# Nanobody substitutions against a QdtA cupin domain protein

The target is a sugar 3,4-ketoisomerase QdtA cupin domain-containing protein from Hymenobacter.

Target sequence: MSMFINHESVQGKFEVIDSFAIPRRKEFYLIGLITEGLIQEGWHAHIPLNGSLTLAVKIERVEYVLKAQQEYPVLVIAAQDEELDLLLSLSVGSEQVIISTEGAE

Starting nanobody, numbered sequentially along the chain: QVQLVETGGGLVQPGGSLKLSCAASGSISRFNVLGWYRQAPGKQRELVATMVPGWGTASEDSVKGRFTISRDNAKNTVYLQMNSLKPEDTAVYYCNAETYRYGRTEYWGQGTQVTVSS

Predicted complex (target, then binder):
Amino acid sequence: MSMFINHESVQGKFEVIDSFAIPRRKEFYLIGLITEGLIQEGWHAHIPLNGSLTLAVKIERVEYVLKAQQEYPVLVIAAQDEELDLLLSLSVGSEQVIISTEGAE
Amino acid sequence: QVQLVETGGGLVQPGGSLKLSCAASGSISRFNVLGWYRQAPGKQRELVATMVPGWGTASEDSVKGRFTISRDNAKNTVYLQMNSLKPEDTAVYYCNAETYRYGRTEYWGQGTQVTVSS
């Protein structure tokens, strides 16, 4: 139930370049670059919400896309309804996202 | 422009209960984050409890099990049920609402005083 990061579980950092959704698939996508460490399916990405809280989202899978002749990892996250609305409203981009083995408590 | 007005504060004995209400001048269903903060004299304002529709709620460790945030969308009201009150809960309590639609916008109430004293 916590929206705080357990720093001991941190495995990497992901710089988000762009984000979008496919609502019919109930999926939200983060396109970016691994700037530190690792990312892995089943781990969690921590998206900044405000100065006190982050949103922990599970990485359902990692895909790769070709953009401007460069291959980018894409974190795929299951989301719908109010969850998806908030993620889209945040307009995630040009941000560092912490990757950890643990989600919110 | 949305206005938030807190009510329900007051003087209460240790161990007592209070229920704070935050009435909004418009629909609260449009907000992505609802919350209660408090500020004791000489301290910084701190998050007490928050509700992120679709995600859940969170509360500060010192109030877990004692305070519960809730809402009634039909009445455009957010609540904070405070049980087992302690002197250290004495503070001005503020309602907060945030939306990220059309950029981040936040609204604060004027606050309501809660005093826990024997």
């Amino acid at each position: 139930m916590s929206m705080f990061i357990n720093h001991e579980s941190v495995q990497g950092k992901f710089e988000v370049i762009d984000s979008f959704a496919i609502p019919r698939r109930k999926e939200f996508y983060l396109i970016g670059l691994i700037t530190e460490g690792l990312i892995q399916e089943g781990w969690h990405a921590h998206i900044p919400l405000n100065g006190s809280l982050t949103l922990a989202v599970k990485i359902e899978r990692v895909e790769y896309v070709l953009k401007a002749q460069q291959e980018y990892p894409v974190l795929v996250i299951a989301a719908q309804d109010e969850e998806l609305d908030l993620l889209l409203s945040l307009s995630v981009g040009s941000e560092q996202v912490i990757i950890s083995t643990e989600g919110a408590e | 422009q949305v206005q938030l007005v807190e009510t329900g504060g007051g003087l209460v004995q240790p161990g007592g209960s209070l229920k704070l209400s935050c009435a909004a001048s418009g629909s609260i269903s449009r907000f992505n984050v609802l919350g209660w903060y408090r500020q004791a004299p000489g301290k910084q304002r701190e998050l007490v409890a928050t509700m992120v529709p679709g995600w859940g709620t969170a509360s500060e460790d010192s109030v877990k099990g004692r305070f519960t945030i809730s809402r009634d969308n039909a009445k455009n009201t957010v609540y904070l049920q405070m049980n087992s009150l302690k002197p250290e809960d004495t503070a001005v309590y503020y309602c907060n609402a945030e939306t990220y639609r059309y950029g981040r916008t936040e609204y604060w109430g004027q606050g309501t005083q809660v005093t826990v004293s024997s």

All structures and binding effects here are computed predictions, and none has been measured.

## 1. Positions 53 and 55

The first design has asparagine in place of Pro53 and glutamate in place of Trp55, both in the binder's CDR2. The proline grazes target Glu82, while the tryptophan lies against target Leu55, Val57, Glu83, Leu86 and Leu87.

Predicted affinity is lower than for the starting sequence, which remains the parent. No reliable pose emerges. A carboxylate probably suits this largely hydrophobic patch poorly, though asparagine may also contribute.

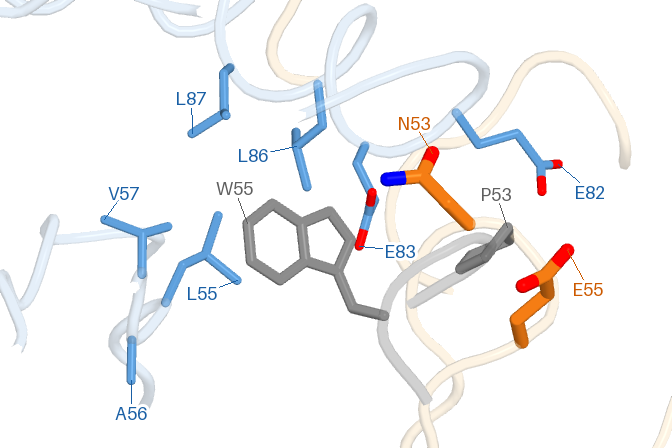
Glu55 and Asn53 overlaid on the parent's pose near target Leu55, Glu82 and Leu86, with old side chains gray, new ones orange and target residues blue. Dashes in these pictures mark polar contacts in a single prediction; the text counts only contacts that most of the models share.

## 2. Positions 53 and 100

This design carries serine in place of Pro53 and phenylalanine in place of CDR3's Tyr100. The proline skims target Glu82. The tyrosine hydrogen-bonds to the target's Leu49 backbone and contacts Leu49, Leu86, Ser89 and Leu90.

Predicted affinity is higher, and both substitutions enter the parent. Ser53 sits closer against Glu82, and Phe100 keeps the ring contacts without the hydrogen bond. Binder Leu47, Val52 and Trp55 gain contact with target Ser52, Leu49 and Met1, respectively. The leucine-rich site seems to need the ring more than the hydroxyl, but neither substitution is isolated.

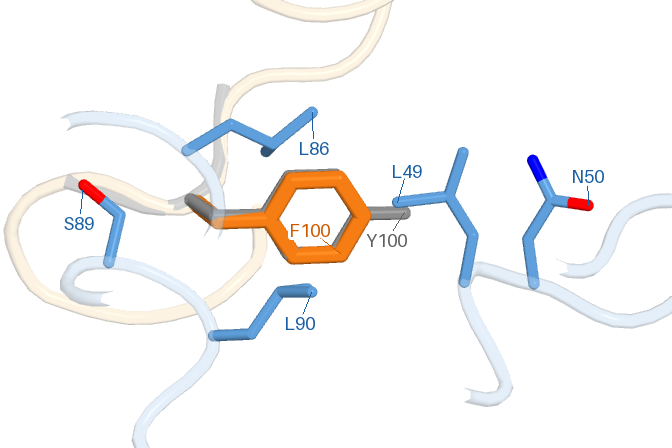
Phenylalanine in place of Tyr100, with target Leu49, Leu86, Ser89 and Leu90.

## 3. Positions 32 and 59

The substitutions are threonine in place of Asn32, a CDR1 residue resting on target Leu86, and leucine in place of Ser59, a CDR2 residue brushing target Met3.

The result is a much lower predicted affinity. Both new residues keep the old contacts, but binder Ser53 loosens from target Glu82 and Phe100 from target Ser89. A small shift in the pose may be responsible.

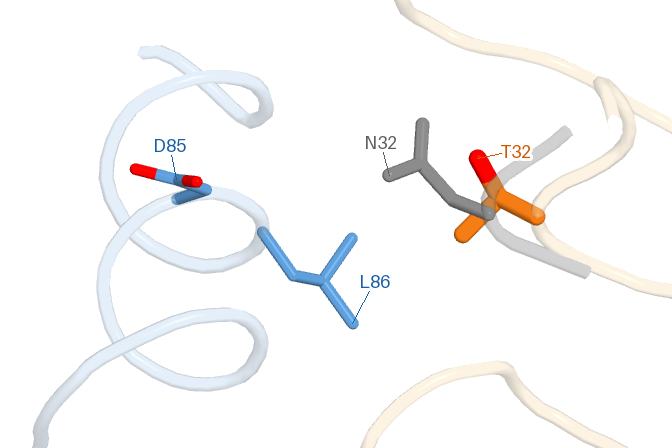
Threonine in place of Asn32, beside target Asp85 and Leu86.

## 4. Position 58

Here CDR2 has threonine in place of Ala58, which touches target Met1 in the parent.

Predicted affinity is far lower, and the complex cannot be placed with confidence. Branching close to the backbone may be awkward here, although no contacts are available to show it.

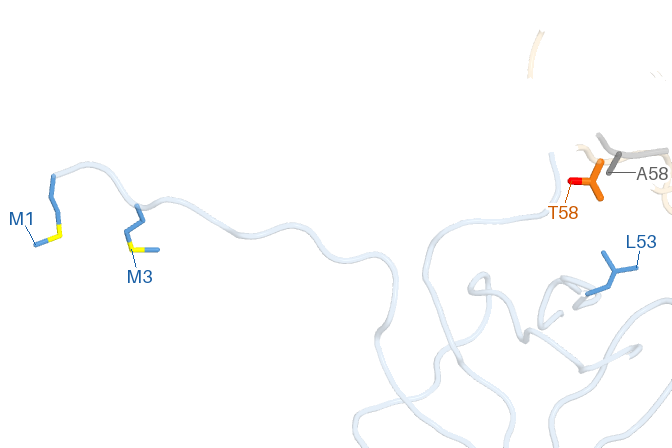
Threonine in place of Ala58, near target Met1, Met3 and Leu53.

## 5. Position 101

With serine in place of Arg101, CDR3 gives up a residue that forms a salt bridge with target Asp85.

Predicted affinity is essentially unchanged, and the parent keeps arginine. Ser101 only grazes target Ser89, and binder Trp55 loses contact with target Met1 and Leu86. The salt bridge appears dispensable, perhaps because water competes for both charges.

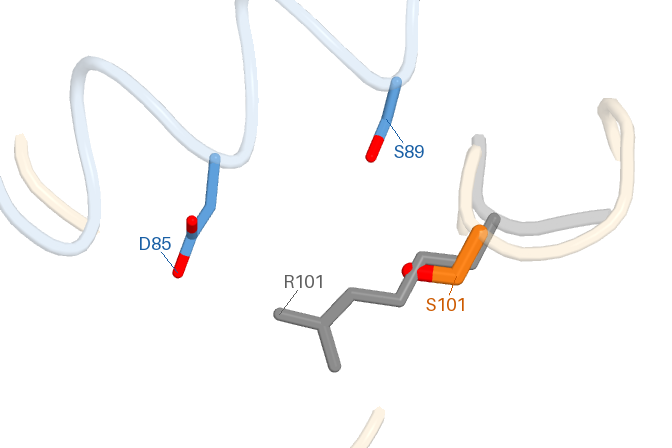
Serine in place of Arg101, with target Asp85 and Ser89.

## 6. Positions 32 and 58

This design combines histidine in place of Asn32, which lies against target Leu86, with tyrosine in place of Ala58, which meets target Met1.

The pair gives higher predicted affinity and is carried forward. His32 retains Leu86 and adds a hydrogen bond to target Asp85, while Tyr58 rests against target Met3. Binder Ser53 eases away from target Glu82. Either new ring could explain the gain: histidine suits a site where an acid adjoins a leucine, and tyrosine offers methionine a broad face.

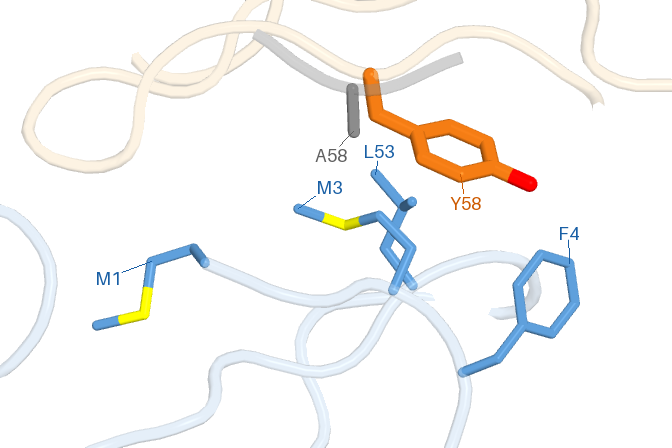
Tyrosine in place of Ala58, near target Met1, Met3, Phe4 and Leu53.

## 7. Positions 53 and 55

The binder takes lysine in place of Ser53 and glycine in place of Trp55. The serine lightly touches target Glu82 and Leu86, and the tryptophan covers target Met1, Leu55, Glu83, Leu86 and Leu87.

Predicted affinity is much lower, with no dependable pose. Glycine leaves no side chain to fill the hydrophobic patch, a loss that probably outweighs any attraction between lysine and the nearby acids.

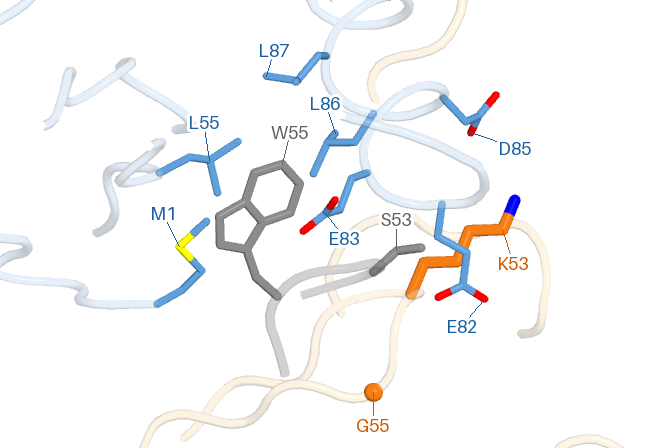
Gly55 and Lys53 overlaid on the parent's pose, with target Leu55, Glu82, Leu86 and Leu87.

## 8. Positions 54 and 104

This design has glutamate in place of Gly54 in CDR2 and glutamine in place of Arg104 in CDR3. The glycine's backbone hydrogen-bonds to target Glu82, and the arginine just reaches target Asn50.

A far lower predicted affinity follows, and the binding geometry is unresolved. Glutamate would bring negative charge toward an acidic stretch of the target, and any side chain might strain a turn that relies on glycine.

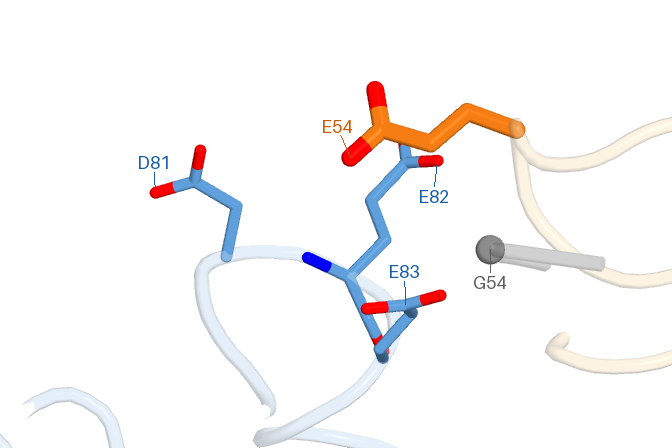
Glutamate in place of Gly54, overlaid on the parent's pose near target Asp81, Glu82 and Glu83.

## 9. Positions 54 and 100

Arginine in place of Gly54 accompanies leucine in place of Phe100. In the parent, the glycine's backbone bonds to target Glu82, and the ring sits among target Leu49, Leu86, Ser89 and Leu90.

Again predicted affinity is much lower and the pose uncertain. With both charges now tried at position 54, the loss of glycine may matter more than charge. Leucine may also underfill the ring's site, and these effects cannot be separated.

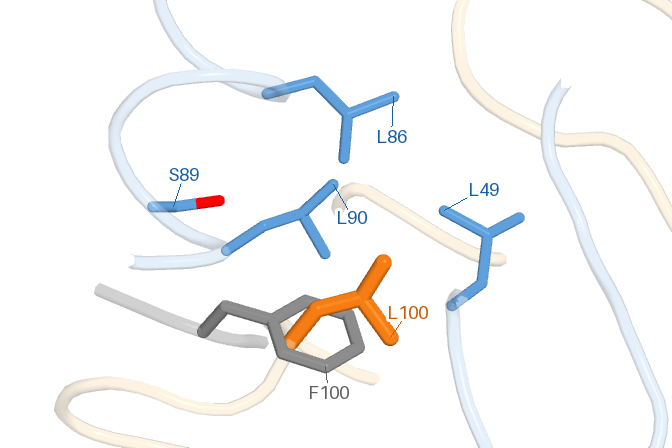
Leucine in place of Phe100, with target Leu49, Leu86, Ser89 and Leu90.

## 10. Positions 33 and 104

The design places alanine in place of Val33, CDR1's contact with target Leu49, and glycine in place of Arg104, which brushes target Asn50.

Predicted affinity is far lower, and no trustworthy complex forms. Alanine may be too short to meet Leu49, while glycine could make CDR3 too flexible.

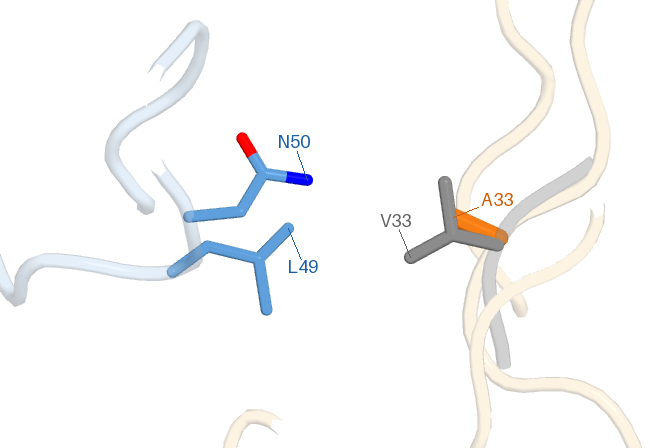
Alanine in place of Val33, overlaid on the parent's pose beside target Leu49 and Asn50.

## 11. Position 55

The sole substitution is phenylalanine in place of Trp55, whose indole contacts target Met1, Leu55, Glu83, Leu86 and Leu87.

Predicted affinity is higher, making this design the parent. Phe55 trades Met1 for target Val57 and keeps the other contacts, while binder Tyr58 gains target Leu53. The smaller ring probably seats better between the target's strand and helix.

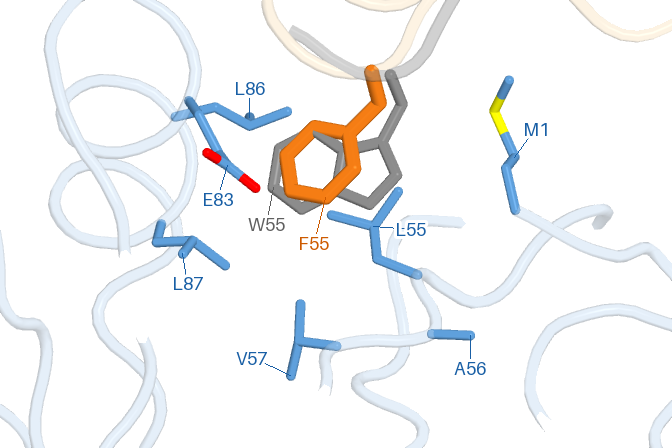
Phenylalanine in place of Trp55, among target Leu55, Val57, Leu86 and Leu87.

## 12. Positions 55 and 101

This design has methionine in place of Phe55 and asparagine in place of Arg101. The ring spans target Leu55, Val57, Glu83, Leu86 and Leu87, and the arginine pairs with target Asp85.

Relative to the parent, predicted affinity is much lower. Met55 retains only Leu55 and Glu83. New hydrogen bonds, from Asn101 to target Ser89 and from the Gly54 backbone to target Glu82, do not compensate. Since serine is tolerated at position 101, losing the ring is the likelier cause.

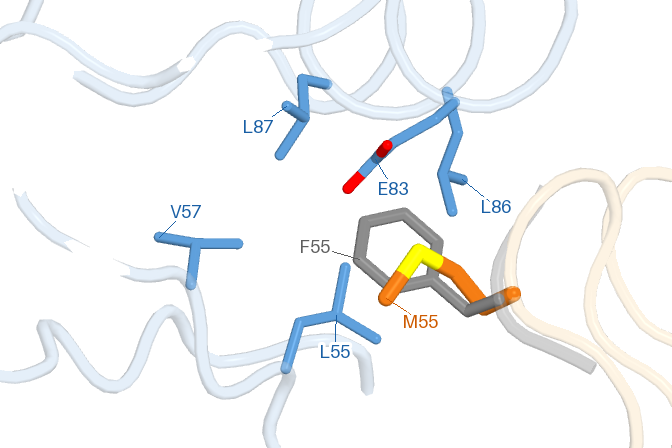
Methionine in place of Phe55, with target Leu55, Val57, Glu83, Leu86 and Leu87.

## 13. Position 53

The binder has aspartate in place of Ser53, which lightly contacts target Glu82, Glu83 and Leu86.

This substitution alone leaves predicted affinity far lower. Asp53 presses against Glu82, bringing like charges together. Binder Val52 loses target Met1 and Tyr58 loses target Leu53, suggesting that repulsion displaces CDR2.

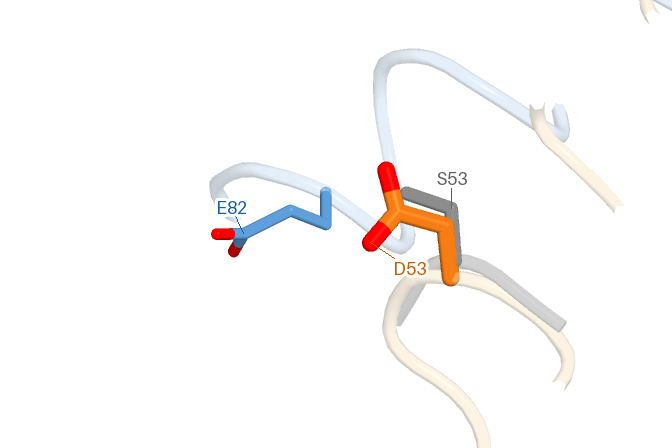
Aspartate in place of Ser53, beside target Glu82.

## 14. Positions 98 and 104

CDR3 carries tyrosine in place of Glu98 and aspartate in place of Arg104. The glutamate hydrogen-bonds to target Asn50, which the arginine only skims.

Predicted affinity is much lower. Tyr98 lies against Asn50 without the hydrogen bond, and Asp104 makes no stable target contact. Binder Val33 loses target Leu49, while framework Tyr37 and Leu47 lose their hydrogen bond and packing, respectively, with target Ser52. The bulky ring may push this region apart, though aspartate could share responsibility.

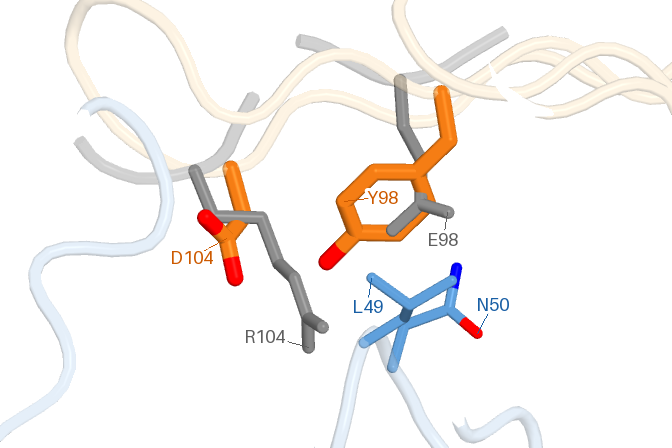
Tyr98 and Asp104 in place of glutamate and arginine, near target Leu49 and Asn50.

## 15. Positions 55 and 58

This design uses leucine in place of Phe55 and phenylalanine in place of Tyr58. Phe55 fills the patch formed by target Leu55, Val57, Glu83, Leu86 and Leu87, while Tyr58 touches target Met1, Met3 and Leu53.

Together they give lower predicted affinity. Binder Leu55 reaches only Met1 and Glu83, and Phe58 only Met3, although the Gly54 backbone regains its bond to target Glu82. Hydrophobicity without a ring seems insufficient at position 55, but the missing hydroxyl at 58 may also count.

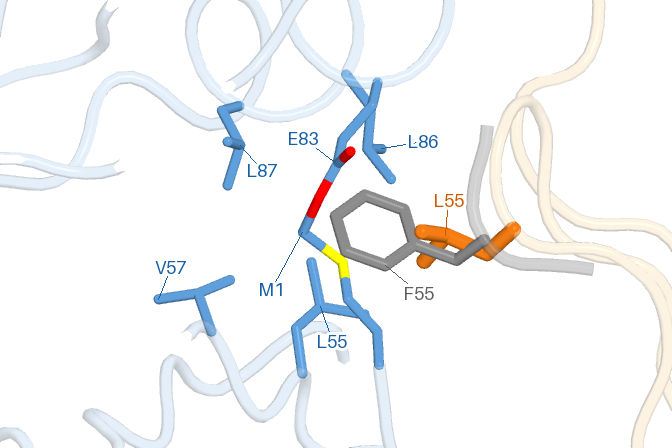
Leucine in place of Phe55, near target Met1, Leu55, Val57, Glu83 and Leu86.

## 16. Position 104

The single substitution is histidine in place of Arg104, a marginal contact of target Asn50.

Predicted affinity stays about the same, and the parent is retained. His104 also just grazes Asn50, while binder Tyr58 loses target Met1. Arginine is evidently not essential here, which points tentatively to the accompanying substitutions in designs 8, 10 and 14.

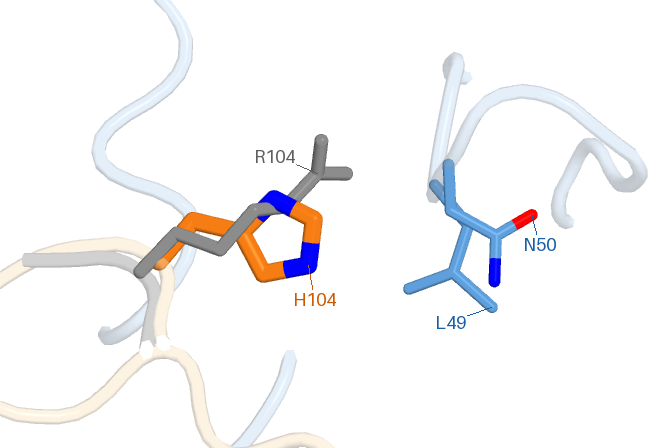
Histidine in place of Arg104, near target Leu49 and Asn50.

## 17. Positions 33 and 55

This design pairs leucine in place of Val33 with tryptophan in place of Phe55. The valine rests on target Leu49, and the phenylalanine on target Leu55, Val57, Glu83, Leu86 and Leu87.

Predicted affinity is far lower. Trp55 keeps the ring's contacts, but Leu33 only brushes target Leu49, Asn50 and Leu53. Binder Tyr37 loses its hydrogen bond to target Ser52, and Val52 loses target Leu49. Tryptophan reverses the gain of design 11, and the longer leucine probably adds a poor fit.

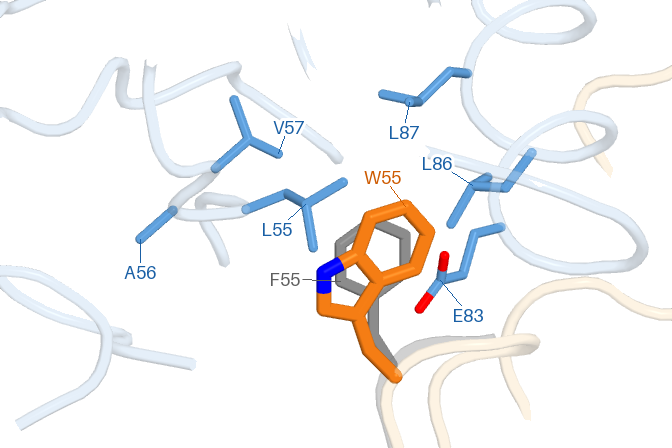
Tryptophan in place of Phe55, among target Leu55, Val57, Leu86 and Leu87.

## The resulting binder

Design 11 is the best overall, differing from the start by His32, Ser53, Phe55, Tyr58 and Phe100. Its predicted affinity is much higher than the starting nanobody's, and its modelled interface is moderately confident.

Final sequence: QVQLVETGGGLVQPGGSLKLSCAASGSISRFHVLGWYRQAPGKQRELVATMVSGFGTYSEDSVKGRFTISRDNAKNTVYLQMNSLKPEDTAVYYCNAETFRYGRTEYWGQGTQVTVSS

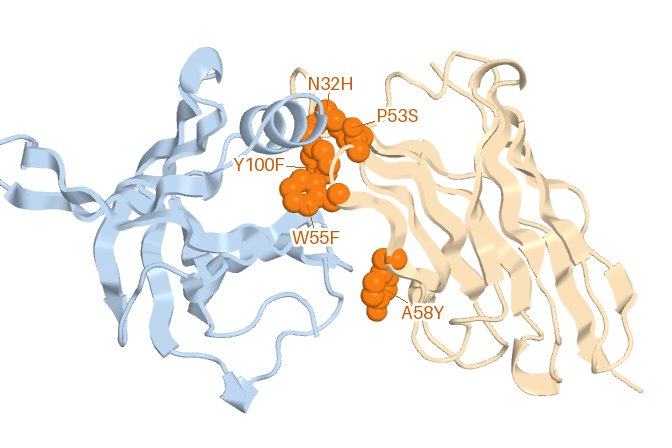
The final complex, with the target pale blue, the binder pale orange and side chains that differ from the start as orange spheres.

## What the predictions favor

The predictions favor aromatic rings on the target's leucine-rich surface. Phenylalanine is preferred at binder position 55, against target Leu55, Val57, Leu86 and Leu87. Phe100, against target Leu49, Leu86 and Leu90, and Tyr58, against target Met1, Met3 and Leu53, are also favored, though each arrives with another substitution.

Around these rings, the models favor valine at binder position 33 against target Leu49, and hydrogen bonds from His32, Tyr37 and Glu98 to target Asp85, Ser52 and Asn50, respectively. Near target Glu82, the favored binder residues are a small, neutral serine at 53 and glycine at 54. Position 101 tolerates serine, and 104 tolerates histidine.

The clearest substitutions to avoid are aspartate at 53 and threonine at 58. Paired substitutions also argue against nonaromatic residues at 55 or 100, resizing Val33, and replacing Gly54 or Glu98.